# Shaping a minibinder against Saprospiraceae TonB

The target is the energy transducer TonB from Saprospiraceae, possibly a single domain of the full protein. TonB proteins help power transport across the bacterial outer membrane.

Target sequence: MNWIIKALMFLIIINGIHSCKSVSQSIYPEHTGDIDFDPKLDKKDFHLCNEQRIVQYYSVKTDYLGERKEIYKQFQTKYLFDPKYSNESGYMTFRFIVNCKGETDRFRVYEIDEHYALKHFPVPLKDQLLNIAKSLNHWIPGKAEGVAYDSYYRITIKLVNGKIESIKP

The starting design is a minibinder of 70 residues: MLSSENMKADIEIGKQTYHLKSREEVERFLKSLPPEQAVDFVEVPFEDGEPLVLPDELSPKTVLEVLRRY

The target's site centres on strands carrying Tyr91, Thr93, Arg95, Tyr110, Ile112, Arg154, Thr156 and Lys158. Around them lie a helix bearing Tyr58, a loop region from Tyr28 to Gly33, and another from His115 to His120.

However plausible they look, all structures and binding effects here are computed predictions, not measurements. Each variant is built on and compared with the best design so far, called the template.

## Around the target's Arg154 and Thr32

The first variant combines F41Y, in the binder's third strand, with D56E, in a loop. Of the two, the starting template and this variant, the better predicted binder of the target is the variant. Tyr41 rests against the target's Arg154, as Phe41 did. Asp56 formed a salt bridge with Arg154 and touched Lys168, whereas the longer Glu56 pairs with Lys158 and hydrogen-bonds to the target's Tyr91 and Tyr116. The pose also shifts, bringing the binder's Leu54 against Tyr116 and its Pro55 against Thr156. Neither swap can take the credit alone, and both enter the template.

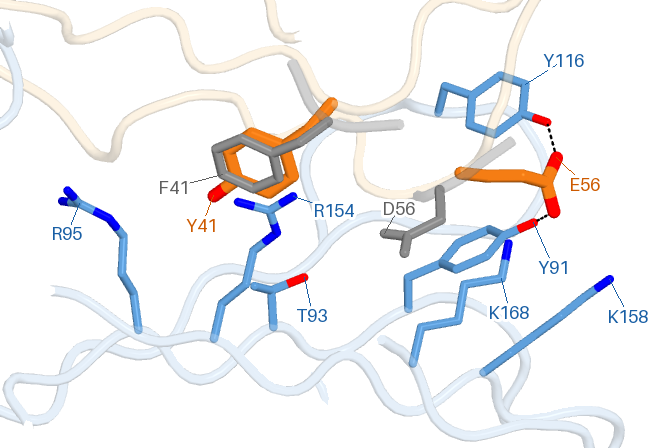
F41Y and D56E with the target's Tyr91, Tyr116, Arg154 and Lys158, showing old side chains in gray, new ones in orange and target residues in blue. In every panel, a dashed line is a polar contact in that particular model; a bond that most other predictions lack is treated as absent in the text.

In the D10S variant, predicted recognition of the target is about equal to that of the template. Asp10, in the first strand, hydrogen-bonds to the target's His31 and Thr32, while the smaller serine only grazes Thr32. Those bonds seem dispensable, perhaps because water can satisfy the same groups. The template keeps Asp10.

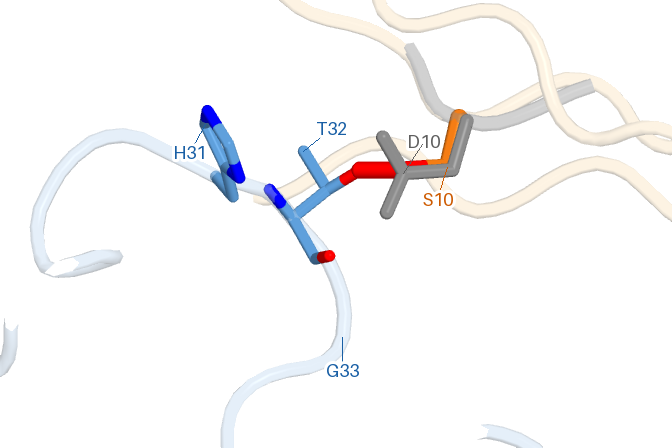
D10S with the target's His31, Thr32 and Gly33.

In terms of binding the target, E12K is expected to make the binder far inferior to the template. Glu12, also in the first strand, lies against the target's Tyr58 and forms a salt bridge with Arg154. Lysine still reaches Tyr58 but brings a positive charge where the arginine had a negative partner. The pose shifts, and the binder's Lys15 loses Tyr58 while its Pro55 loses Thr156. Charge reversal is the likely cause, and Glu12 stays.

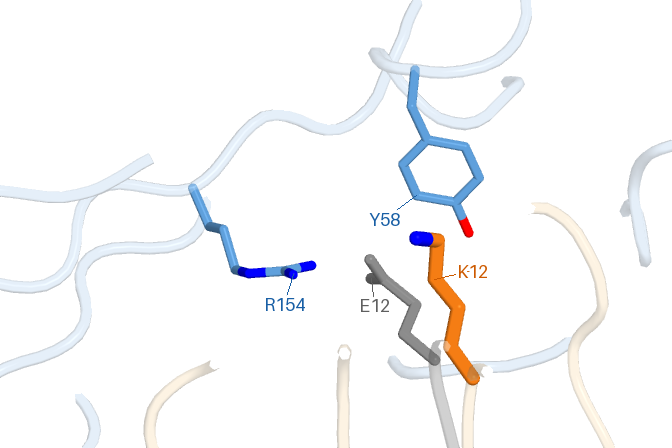
E12K with the target's Tyr58 and Arg154.

Let's talk about E43N and E56N, made together. They leave predicted binding essentially unchanged. In the third strand, Glu43 brushes the target's Gly33, Arg95 and Tyr110, and Asn43 merely brushes Thr32. Asn56 gives up the glutamate's bonds to Tyr91, Tyr116 and Lys158 and leans on Lys168, which regains a salt bridge it had with the binder's Glu57 at the start. This loop may have alternative ways to settle, or the swaps may offset each other. Neither is kept.

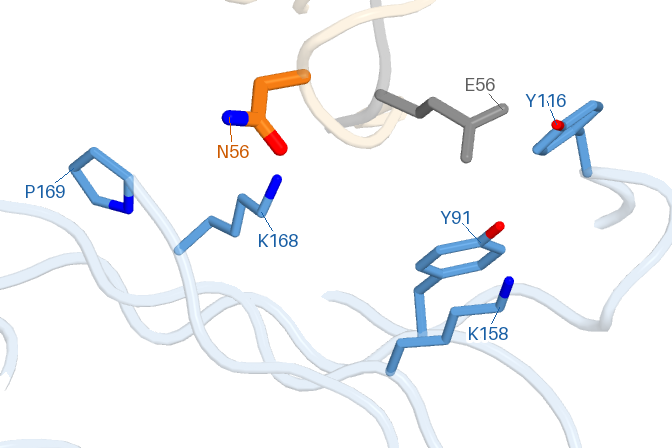
E56N with the target's Tyr91, Tyr116, Lys158 and Lys168.

Of the two, the template and the E43Q variant, the better binder of the target is predicted to be the variant. Glutamine keeps glutamate's length but drops its charge. It makes the same glancing contacts and adds one with the target's Thr32, against which the binder's Pro45 now settles. These small changes do not fully explain the result. Glu43's initial salt bridge with Arg95 was already gone, so a neutral amide may be easier to accommodate than an unpaired charge. Gln43 joins the template.

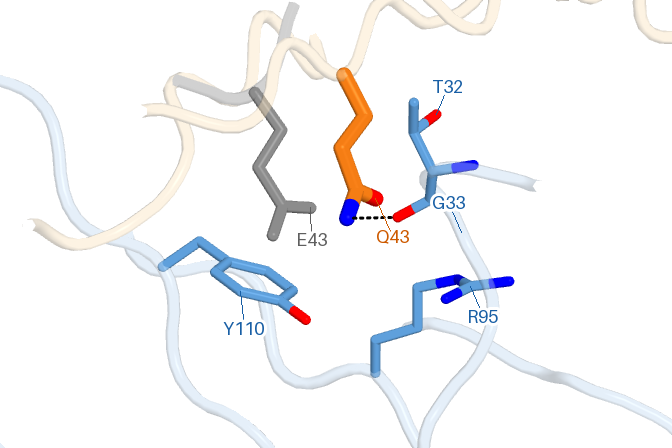
E43Q with the target's Thr32, Gly33, Arg95 and Tyr110.

## The binder's N-terminus and the contacts with Tyr116 and Tyr58

In the variant carrying L2N and K8F, predicted recognition of the target is far poorer than in the template. Position 2 makes no lasting contact as leucine or asparagine. Lys8, in the first strand, skims the target's Thr32, and phenylalanine finds no steady partner. Farther away, the binder's Leu54 leaves Tyr116, and its Tyr70 loses a hydrogen bond to the backbone of Leu118. The local contacts do not account for so large a drop, and both swaps are discarded.

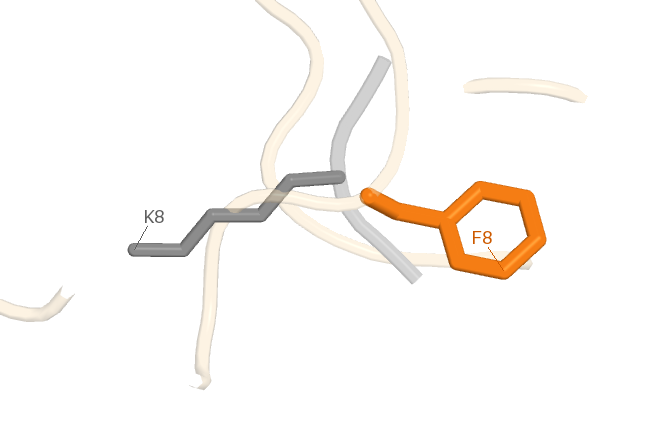
K8F, with the old binder laid onto the new pose and no target residue near enough to draw.

In terms of binding the target, F46W with L58E presumably makes the binder inferior to the template. Phe46, in the third strand, lightly touches the target's Leu118, and the bulkier tryptophan loses that contact. In the binder's loop, Glu58 lies against the target's Tyr116 as Leu58 did and adds a hydrogen bond, but Glu56 loses its own bond to that tyrosine. A charge may suit this aromatic surface less than leucine does, although the tryptophan could equally be responsible. The template is unchanged.

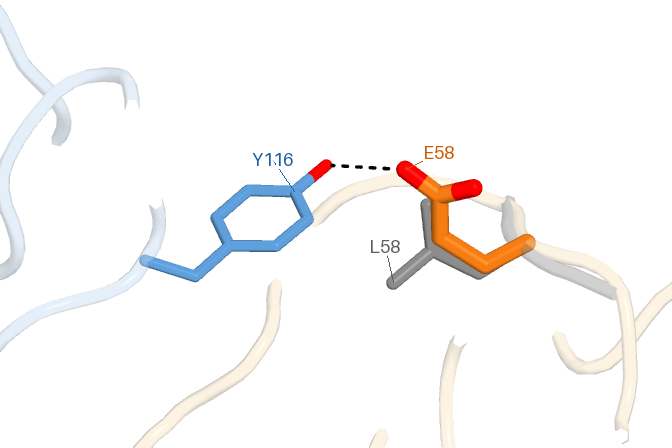
L58E with the target's Tyr116, the old binder laid onto the new pose.

Let's talk about Q16R. It makes no real difference to modelled binding. Glutamine and arginine at this second-strand position both only graze the target's Tyr58, so the added charge has no evident partner. The binder's Leu54 slips off Tyr116 without apparent cost. Gln16 remains.

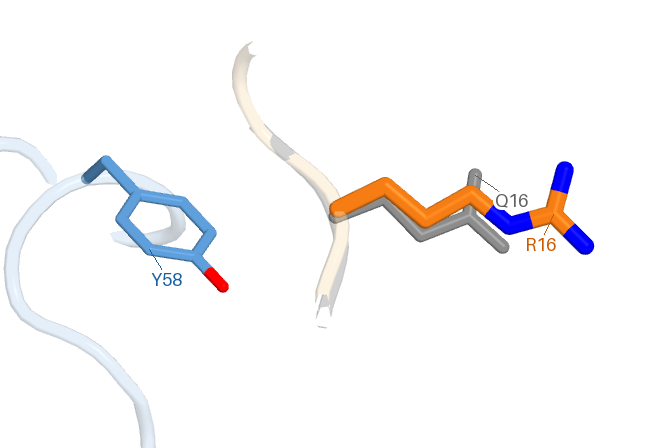
Q16R with the target's Tyr58.

## Across the target's strands and flanking loops

Of the two, the template and the Y41H variant, the better predicted binder is the template, by a wide margin. Tyr41 lies against the target's Arg154, but with histidine the binder cannot be placed reliably, so its new contacts are unknown. Phenylalanine and tyrosine both offer a broad ring suited to an arginine side chain, and the smaller, more polar histidine may be a poor substitute. Tyr41 is retained.

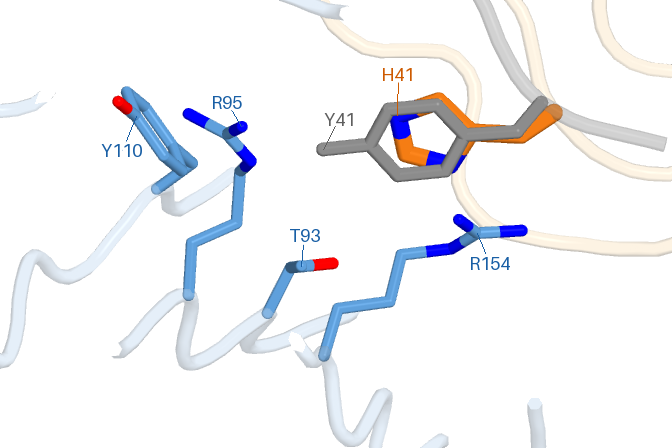
Y41H with the target's Thr93, Arg95, Tyr110 and Arg154.

In the variant with L2Y and D10Q, computed recognition of the target matches that of the template. Position 2 again has no steady contact. Gln10 still touches the target's Thr32 but lacks the aspartate's hydrogen bonds to Thr32 and Gly33. Elsewhere contacts are exchanged, with the binder's Glu12 gaining a bond to Tyr58 and its Glu56 losing one to Tyr91. As with serine, position 10 appears tolerant. Neither swap is adopted.

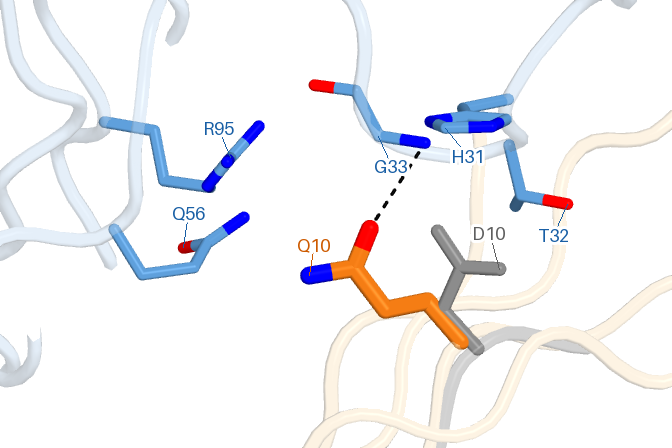
D10Q with the target's His31, Thr32 and Gly33.

In terms of binding the target, L54F is predicted to make the binder inferior to the template. Leu54, in the fourth strand, nestles against the target's Tyr116. Phenylalanine only brushes Ile112, and the binder's Glu56 loses its hydrogen bond to Tyr116. New contacts between its Tyr41 and the target's Arg95 do not compensate. Since Q16R loses the leucine's contact without a predicted penalty, the trouble may lie in accommodating a larger, rigid ring. Leu54 stays.

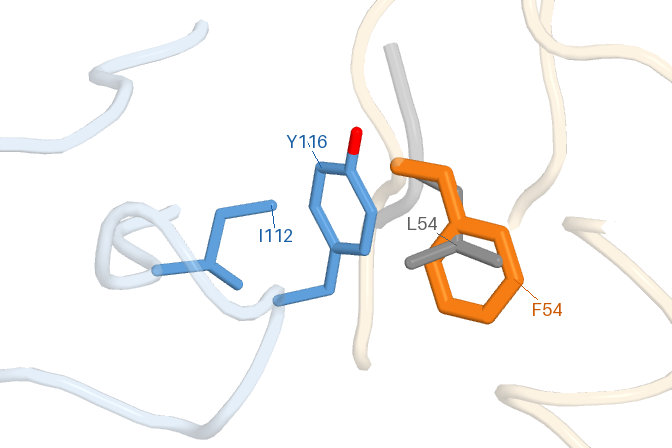
L54F with the target's Ile112 and Tyr116.

Let's talk about P45S. It helps predicted binding to the target. Pro45, in the third strand, simply rests against the target's Thr32. Serine keeps that contact, reaches Tyr28, and hydrogen-bonds to Thr32 through both backbone and side chain. The binder's Gln43 gains a bond to Tyr110, while its Asp10 loses one to Thr32. Proline has no backbone NH and restricts a strand's shape, so replacing it may let this stretch fit the target's loop better. Ser45 enters the template.

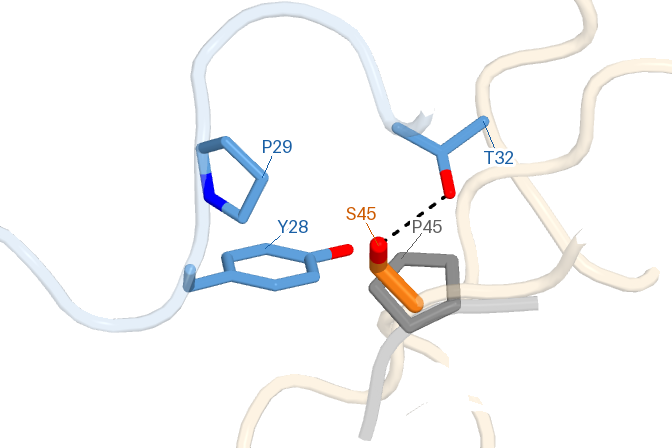
P45S with the target's Tyr28, Pro29 and Thr32.

Of the two, the template and the V53I variant, the better predicted binder is neither. Val53, in the fourth strand, sits on the target's Thr93 and Tyr110, and isoleucine's extra carbon extends the contact to Arg95. The binder's Gln43 meanwhile trades its hydrogen bond to Tyr110 for contact with Arg95. Either branched hydrophobic side chain seems to fit, and valine is kept.

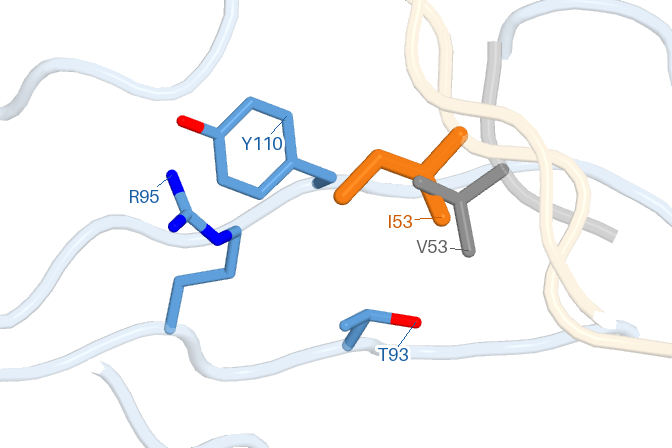
V53I with the target's Thr93, Arg95 and Tyr110.

In the E47Q variant, predicted recognition of the target is level with that of the template. Both side chains at this loop position lie against the target's Tyr28, suggesting a contact that does not depend on charge. Glu47 remains.

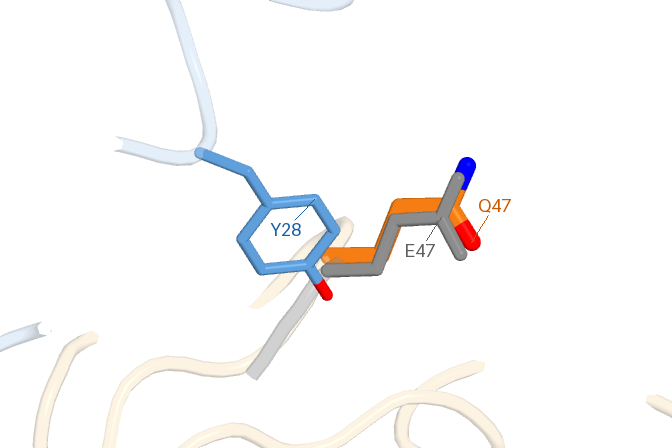
E47Q with the target's Tyr28.

In terms of binding the target, E25S with S45A presumably leaves the binder on par with the template. Position 25, in the first helix, has no steady target contact either way. Ala45 touches the target's Pro29 and Thr32 but loses serine's hydrogen bonds and its contact with Tyr28, while the binder's Asp10 picks up bonds to Thr32. The hydroxyl therefore seems replaceable, and the predicted benefit of P45S may owe more to removing proline. The template stands.

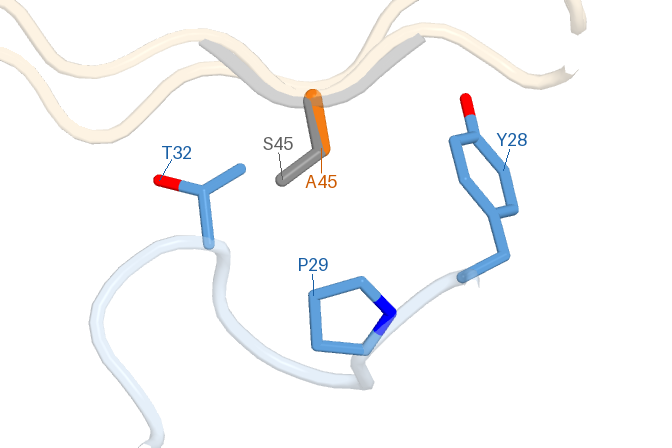
S45A with the target's Tyr28, Pro29 and Thr32.

Let's talk about P55T. It hurts modelled binding to the target. Pro55, in the loop after the fourth strand, contacts the target's Tyr91 and Thr156. Threonine adds a hydrogen bond to Thr156 but leaves Tyr91, and the neighbouring Glu56 loses its bond to Tyr116. Here proline probably serves well by fitting against the aromatic ring and holding the loop's shape. It stays.

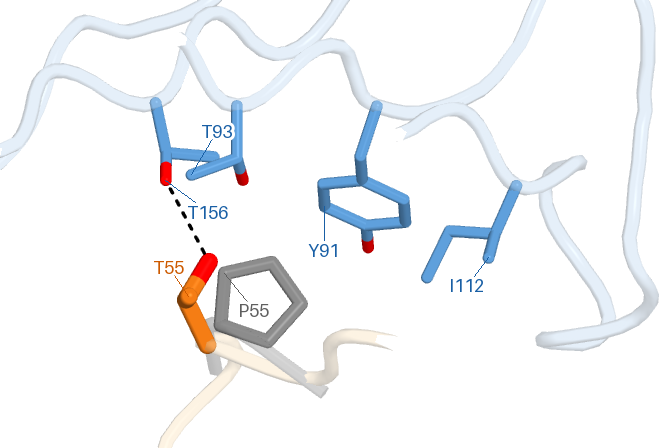
P55T with the target's Tyr91, Thr93, Ile112 and Thr156.

## The whole interface

The best design carries F41Y, E43Q, P45S and D56E. It is predicted to bind far better than the starting design, and its interface is modelled with confidence.

Final sequence: MLSSENMKADIEIGKQTYHLKSREEVERFLKSLPPEQAVDYVQVSFEDGEPLVLPEELSPKTVLEVLRRY

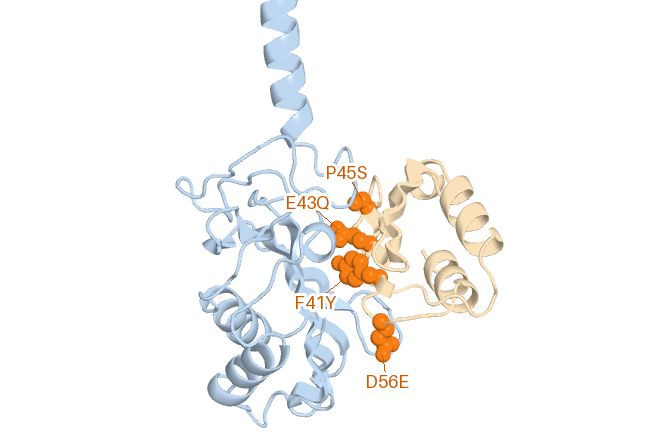
The final complex, with the target in pale blue, the binder in pale orange and the side chains that differ from the start as orange spheres.

At the target's Arg154, the predictions favor an acidic partner at binder position 12 and a broad aromatic ring at 41. Toward Thr32 and Tyr110, they favor neutral glutamine at 43 and a small residue such as serine or alanine at 45. Along the target's strands and Tyr116, they favor valine or isoleucine at 53, leucine at 54 and proline at 55. Glutamate at 56 supplies polar contacts, though it is not shown to be essential. Positions 10, 16 and 47 tolerate the swaps tried.

The predictions argue against lysine at 12, histidine at 41, proline at 45, phenylalanine at 54 and threonine at 55, as well as the pairs L2N with K8F and F46W with L58E. Overall, they favor matching charge and shape over simply adding hydrogen bonds or bulk.